# Fitting a minibinder to a molybdate transport regulator

A tryptophan presents its broad ring on a helix of our target, the molybdate transport system regulatory protein from Hyphomicrobiales. The same site holds a tyrosine, two arginines and a glycine-rich loop. What should a binder put against such a surface?

The target sequence: MTPRVTIRIDFSSQQQLGHGKIKLLEMIDTHGSISSAARALGMSYRRAWLLMDEVNSMFEMSVLETQLGGKGGGHARVTEFGHKLIGLYREMERDTSRRFADEITDLAAKLRPLPVESE

The starting minibinder, 70 residues long: MRFKEIDYFKLETDAGLYEIFAAYDKIKGKYIVLIAFYNEDEDKEDMYEYDEDEESFEEIVERLIEEFEQ

A model of the two together, with the target as the first chain:
Amino acid sequence: MTPRVTIRIDFSSQQQLGHGKIKLLEMIDTHGSISSAARALGMSYRRAWLLMDEVNSMFEMSVLETQLGGKGGGHARVTEFGHKLIGLYREMERDTSRRFADEITDLAAKLRPLPVESE
Amino acid sequence: MRFKEIDYFKLETDAGLYEIFAAYDKIKGKYIVLIAFYNEDEDKEDMYEYDEDEESFEEIVERLIEEFEQ
Repeated sequence: MTPRVTIRIDFSSQQQLGHGKIKLLEMIDTHGSISSAARALGMSYRRAWLLMDEVNSMFEMSVLETQLGGKGGGHARVTEFGHKLIGLYREMERDTSRRFADEITDLAAKLRPLPVESE
Repeated sequence: MRFKEIDYFKLETDAGLYEIFAAYDKIKGKYIVLIAFYNEDEDKEDMYEYDEDEESFEEIVERLIEEFEQ
């Protein structure tokens, strides 16, 4: 339908921040846990945990705080820095989409039709 | 990256679905088990350290599931 612009910031070969990590952070913010966020995204718990380990290792400040108890419970909270990171990322997406909306529409009109062999 | 993946599997039970992720914590220098459980009503998660010399992986998983359901 409407084209979507996504951004990936490559701070280094090992420090990459894109829409997937940001979306996971947002889902954790909504659900209060990594496991609930992973399920909402159709993502394995393993993958969600490894992605968040990567993000929490990326900056000097923590992006996500986890509290894990012995029995039956844990939770996760996006930090103040994490909220600033999400906010900045989404503003870059919105700004880029607005600034180049006409150009993106022109490109979309030139797309090659996709094959009708659907599955 | 703090955690190195060792193993992962899912276990479907009558109560719900478990996801169990074994890893090595490179900062603490210890093995851990990350456990998540969910069904339509609940979503729980926790982390436990373990020592393979004291308890097999299968034994700790069985024990943790039993504790987790209490």

That tryptophan is the target's Trp49, and the binder meets the site with four strands. None of these binders has been made or assayed, so every structure and outcome is computed rather than measured. Each trial changes the current lead, meaning the best design so far, and is judged against it.

## 1. Y38N

What happens if the binder's Tyr38, on the third strand, becomes a smaller asparagine?

Result: The replacement is predicted to be harmless but brings no gain, so Tyr38 stays. Asparagine still lies against the target's Arg39 and adds a hydrogen bond to its Ser35, while binder Asp43 stops packing against Arg39. These changes may cancel.

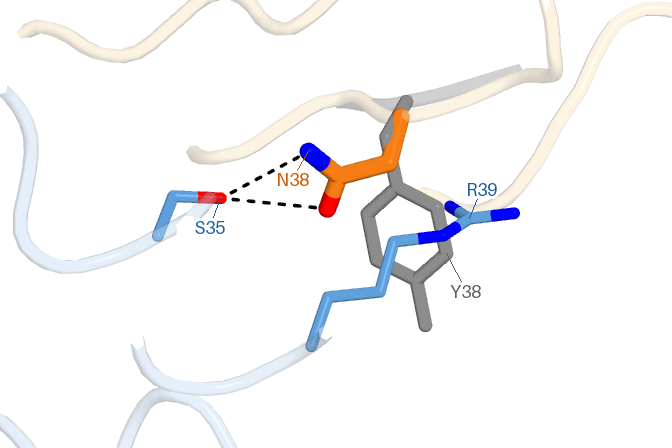
Y38N beside target Ser35 and Arg39, with the old side chain gray, the new one orange and target residues blue. Dashes in these pictures mark polar contacts in a single prediction; the text follows the consensus of the predictions, so the two can differ.

## 2. E19P

How does the binder respond to proline in place of Glu19, on its second strand?

Result: Proline is predicted to be very harmful and is dropped. Glu19 rests against the target's Tyr45 and hydrogen-bonds to its backbone. The variant cannot be placed reliably, so its contacts are unknown. Proline's side chain cannot make that bond, and it may also distort the strand.

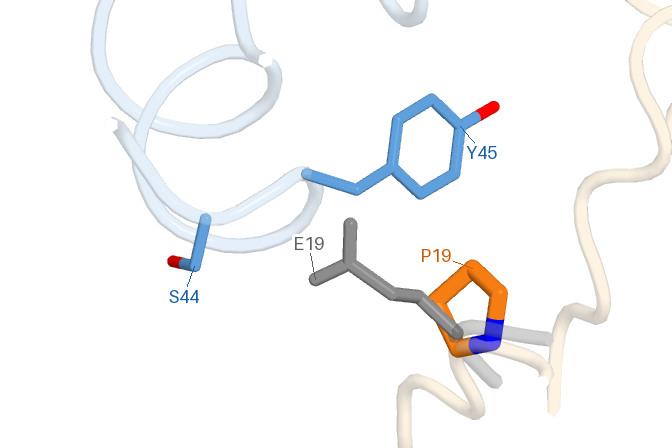
E19P overlaid on the earlier design's pose, near target Ser44 and Tyr45.

## 3. M1Q

What if Met1, in the binder's opening loop, becomes glutamine?

Result: The prediction is essentially unchanged, and Met1 remains. Both side chains touch the target's Asp53 and Glu54. Glutamine adds a hydrogen bond to the Glu54 backbone, which may be worth little at the end of a chain.

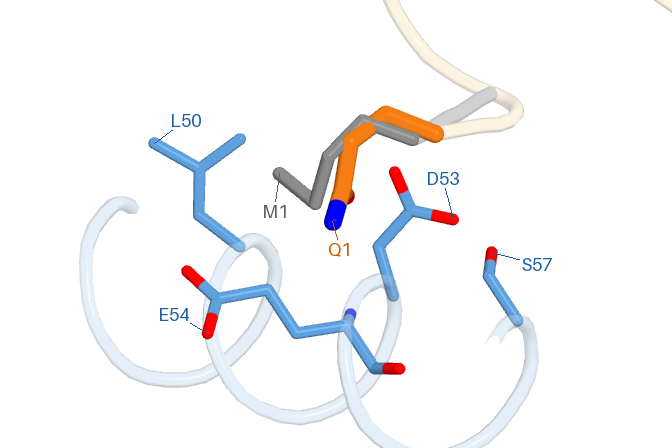
M1Q with target Leu50, Asp53, Glu54 and Ser57.

## 4. E42G

What comes of turning the binder's Glu42, on the fourth strand, into glycine?

Result: This is predicted to be helpful, and Gly42 enters the current lead. Glutamate only grazes the target's Arg39, whereas glycine hydrogen-bonds to it through the backbone, as binder Asn39 now does too. Binder Tyr38 gains packing and a hydrogen bond with target Ser35. Glycine's flexibility may allow a closer fit that outweighs the lost salt bridge between binder Asp43 and target Arg39.

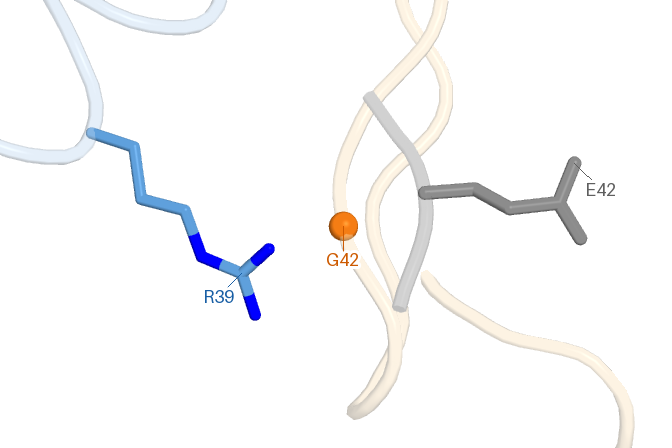
E42G beside target Arg39.

## 5. F3N and N39V

Suppose the binder's first-strand Phe3 becomes asparagine and its third-strand Asn39 becomes valine. What follows?

Result: The pair is predicted to be harmful, and neither is kept. Phe3 packs against the target's Trp49 and Asp53, but Asn3 finds no lasting partner, and the binder's first two residues lose contacts too. Val39 gives up the backbone hydrogen bond to target Arg39. Losing the aromatic ring is a plausible cause, though the two effects cannot be separated.

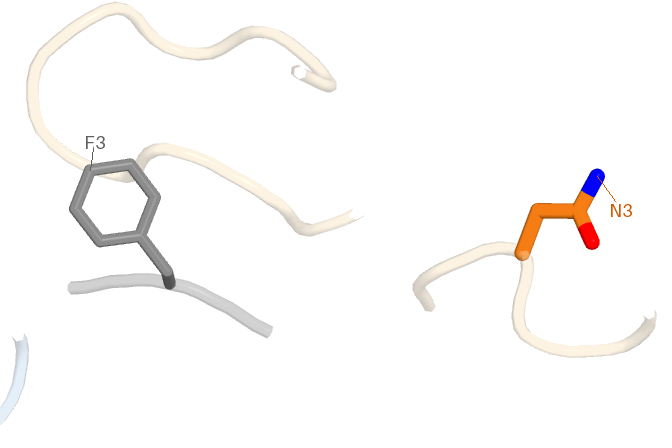
F3N, with the earlier binder overlaid on the new pose.

## 6. E19Y

How does tyrosine fare in place of the binder's Glu19?

Result: Tyrosine is predicted to be harmful, so Glu19 stays. The ring keeps contact with the target's Ser44 and Tyr45, but the hydrogen bonds to the backbone of its Tyr45 and Arg46 vanish. A carboxylate readily accepts bonds from backbone NH groups, which probably suits this spot.

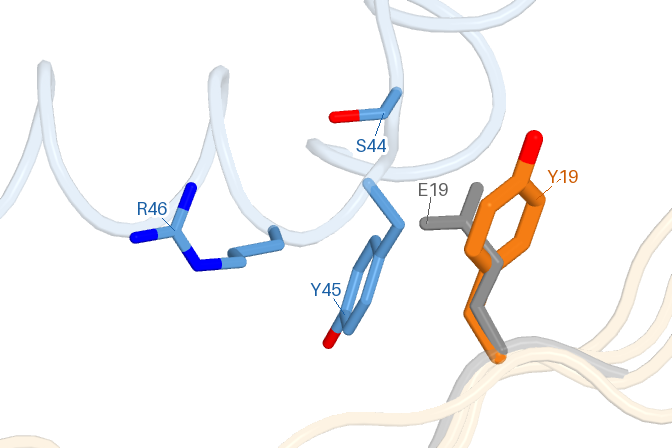
E19Y with target Ser44, Tyr45 and Arg46.

## 7. L34F

What if the binder's Leu34, on the third strand, becomes phenylalanine?

Result: Predicted to be helpful, Phe34 joins the current lead. In this comparison leucine touches only the target's Trp49, while phenylalanine reaches its Tyr45 as well. Covering both rings may bury more nonpolar surface in this design.

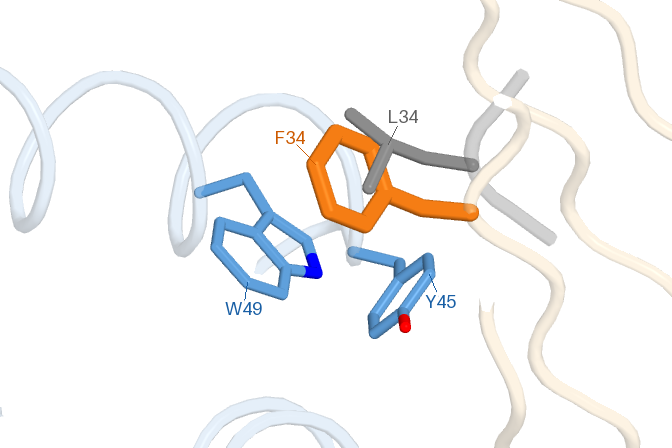
L34F with target Tyr45 and Trp49.

## 8. D46S

What does serine do in place of the binder's fourth-strand Asp46?

Result: The replacement is predicted to be harmful and is set aside. Aspartate hydrogen-bonds to the backbone of Gly69 and Gly70 in the target's loop, which serine merely brushes. The shorter, uncharged side chain seems to lose that hold with nothing to compensate.

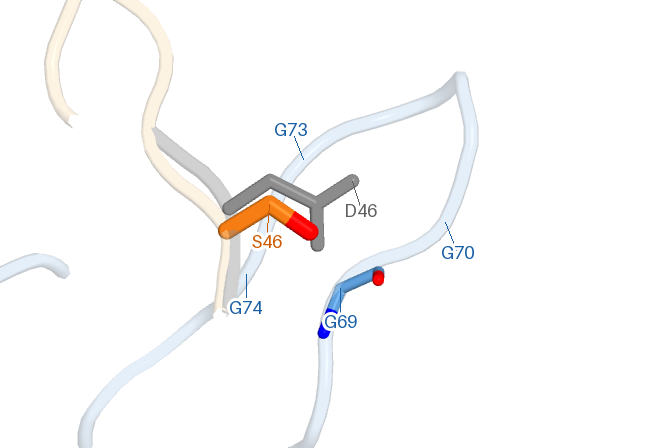
D46S near target Gly69, Gly70, Gly73 and Gly74.

## 9. M47I

Next along that strand, what happens when the binder's Met47 becomes isoleucine?

Result: The predicted effect is neutral, and Met47 is retained. Isoleucine preserves packing with the target's Trp49 and Leu68, though not its Gln67. Either hydrophobic side chain appears adequate for this patch.

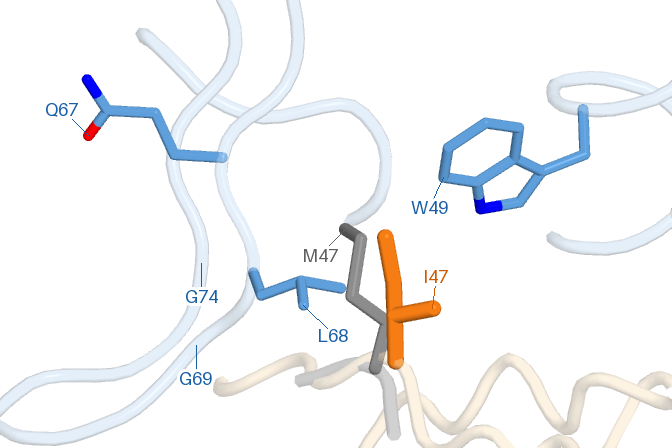
M47I with target Trp49, Gln67 and Leu68.

## 10. E49Q

What if the binder's fourth-strand Glu49 becomes uncharged glutamine?

Result: Glutamine is predicted to be harmless, leaving the current lead as it is. A contact with the target's Leu68 disappears, but a polar side chain lying against leucine probably contributes little.

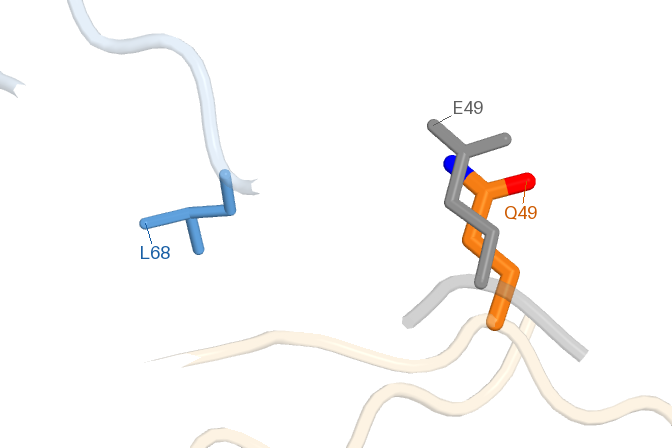
E49Q beside target Leu68.

## 11. E5Q

And what does the same replacement do at the binder's Glu5, on the first strand?

Result: Here glutamine is predicted to be harmful, and it is not adopted. It still touches the target's Arg46 but cannot form glutamate's salt bridge. Since the two side chains have nearly the same shape, charge is the likely difference.

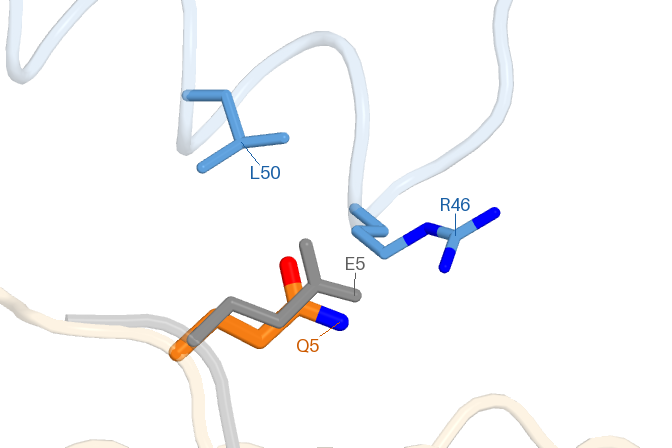
E5Q with target Arg46 and Leu50.

## 12. A36F

What happens when the binder's third-strand Ala36 grows into phenylalanine?

Result: The ring is predicted to be very harmful, so Ala36 stays. Alanine sits against the target's Tyr45. Phenylalanine also reaches target Ser35 and Arg39, while binder Tyr38 loses its packing and hydrogen bond with Ser35. Crowding may be responsible, although the contacts alone do not explain so large a penalty.

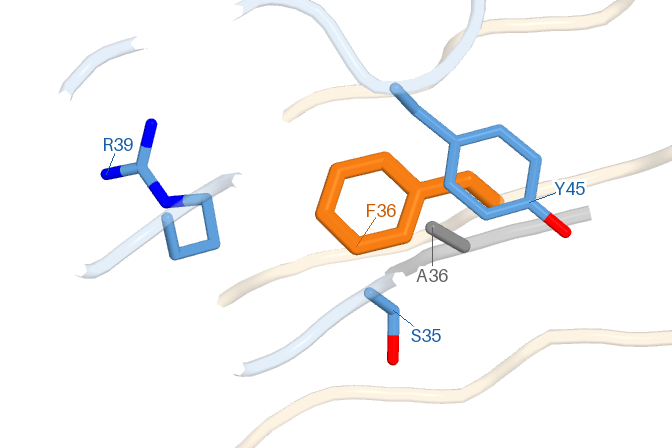
A36F with target Ser35, Arg39 and Tyr45.

## 13. E5D

What if the binder's Glu5 is shortened to aspartate?

Result: Shortening is predicted to be harmless, with no advantage to displace Glu5. Aspartate keeps the salt bridge to the target's Arg46 and touches its Leu50. Taken with E5Q, this suggests that charge matters more than length here.

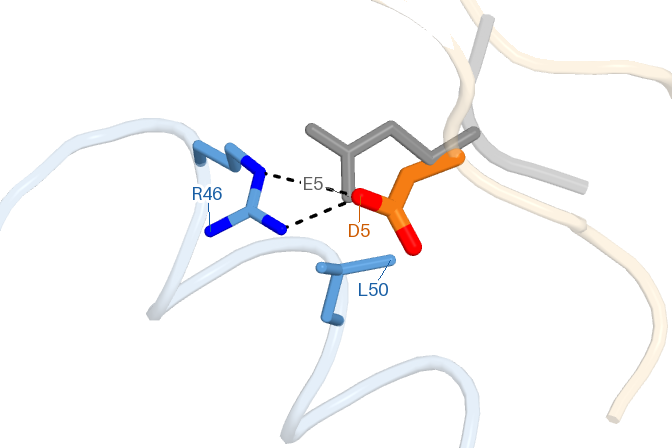
E5D with target Arg46 and Leu50.

## 14. E19F

How does phenylalanine compare with the binder's Glu19?

Result: It is predicted to be very harmful and is discarded. Contact with the target's Tyr45 survives, but the hydrogen bond to that backbone does not. All three replacements here remove the carboxylate, the probable common cause. The contacts leave unclear why phenylalanine costs more than tyrosine.

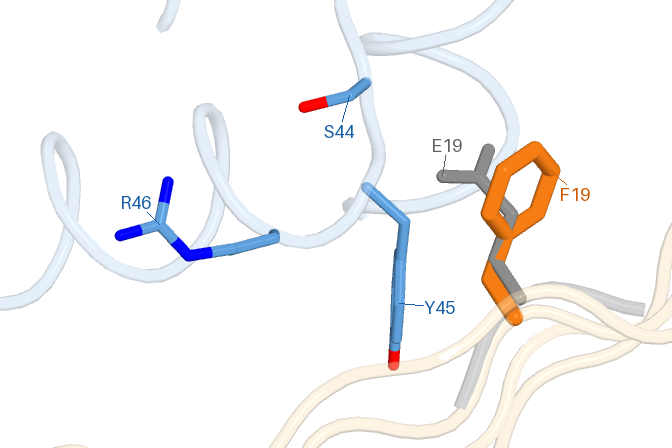
E19F with target Ser44, Tyr45 and Arg46.

## 15. F21I and F68W

Suppose the binder's second-strand Phe21 becomes isoleucine and Phe68, in its helix, becomes tryptophan. What is the effect?

Result: Together they are predicted to be helpful, and both pass into the current lead. Ile21 keeps contact with the target's Arg46 and Trp49 and trades its Leu50 for Tyr45. Binder Glu19 gains a hydrogen bond to the target's Arg46 backbone. Neither residue at binder position 68 touches the target consistently in this comparison, yet the credit cannot be assigned to either replacement alone.

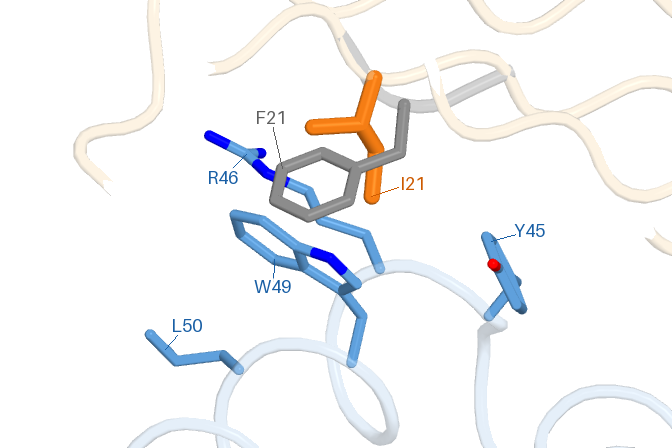
F21I with target Tyr45, Arg46, Trp49 and Leu50.

## 16. F34A

What if the binder's Phe34 now becomes alanine?

Result: Alanine is predicted to be helpful and takes over in the current lead. It still touches the target's Tyr45 and Trp49, while binder Ile32 gains contact with that tryptophan and binder Glu45 with that tyrosine. A small side chain may let its neighbors settle closer. The gain from L34F comes before Ile21 and Trp68 are present, so the preferred size may depend on the surroundings.

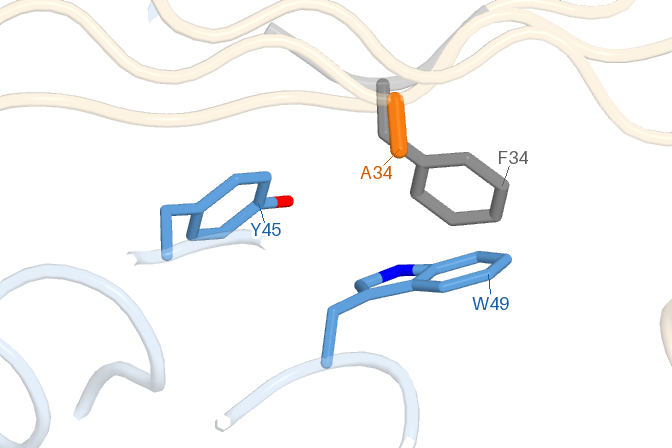
F34A with target Tyr45 and Trp49.

## 17. K44Y

What does tyrosine do in place of the binder's fourth-strand Lys44?

Result: This one is predicted to be harmful, and Lys44 remains. Contact shifts from the target's Gly72 to Gly73, and binder Glu45 loses touch with target Ser33. A rigid ring may suit the loop less than flexible lysine, though these small shifts explain little.

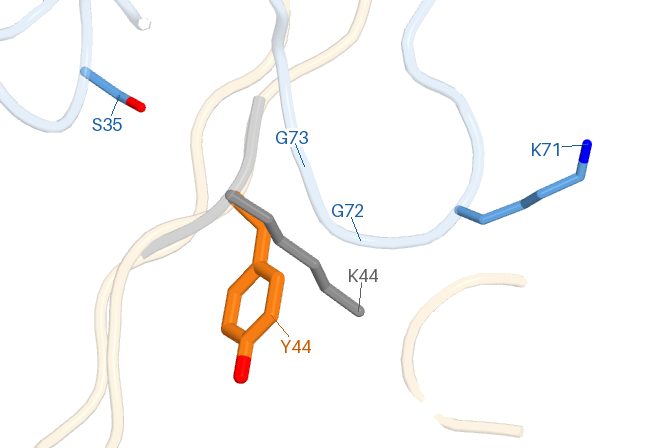
K44Y near target Ser35, Lys71, Gly72 and Gly73.

## 18. D43A and D46G

On the binder's fourth strand, what follows if Asp43 becomes alanine and Asp46 becomes glycine?

Result: The pair is predicted to be harmless, but without a gain it is not carried forward. Ala43 loses hydrogen bonds to the target's Ser35 and Ser36, and Gly46 loses those to its glycine-rich loop. Binder Tyr48 picks up contact with target Gly69. That contact or glycine's flexibility might compensate, but the contacts do not explain why this pair is tolerated when D46S is not.

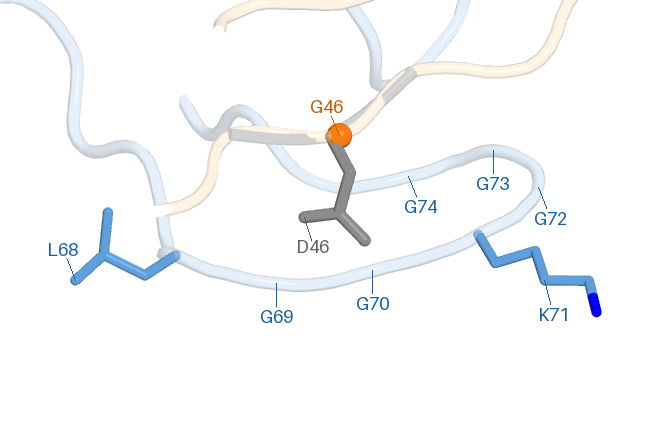
D46G beside the target loop from Leu68 to Gly74.

## What does this target want?

The best design overall is: MRFKEIDYFKLETDAGLYEIIAAYDKIKGKYIVAIAFYNEDGDKEDMYEYDEDEESFEEIVERLIEEWEQ

It carries F21I, L34A, E42G and F68W. It is predicted to be a far better binder than the start, with a confidently modelled interface in which its Trp68 lies against the target's Lys71 and Gly72.

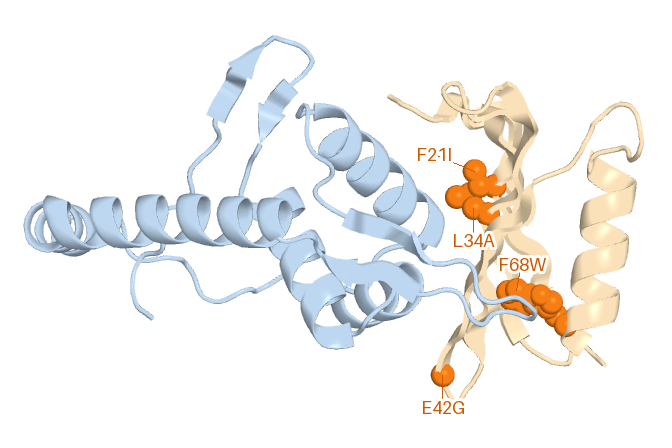
The final complex, with the target pale blue, the binder pale orange and side chains that differ from the start as orange spheres.

The predictions favor a closely fitted nonpolar surface over the target's Tyr45 and Trp49. The binder supplies it with aromatic Phe3, aliphatic Ile21 and Ile32, methionine or isoleucine at position 47, and small alanines at 34 and 36.

Around that patch they favor two acids on the binder: Glu19 for the backbone of target Tyr45 and Arg46, and glutamate or aspartate at position 5 for that arginine's charge. Glycine at binder position 42 offers its backbone to target Arg39. Binder Glu45, never varied, and Asp46 hydrogen-bond to the target's glycine-rich loop, although Asp46 appears dispensable when glycine replaces it alongside D43A.

On the binder, the predictions argue against proline or an aromatic ring at 19, bulk at 36, loss of charge at 5, serine at 46, tyrosine at 44, and F3N combined with N39V.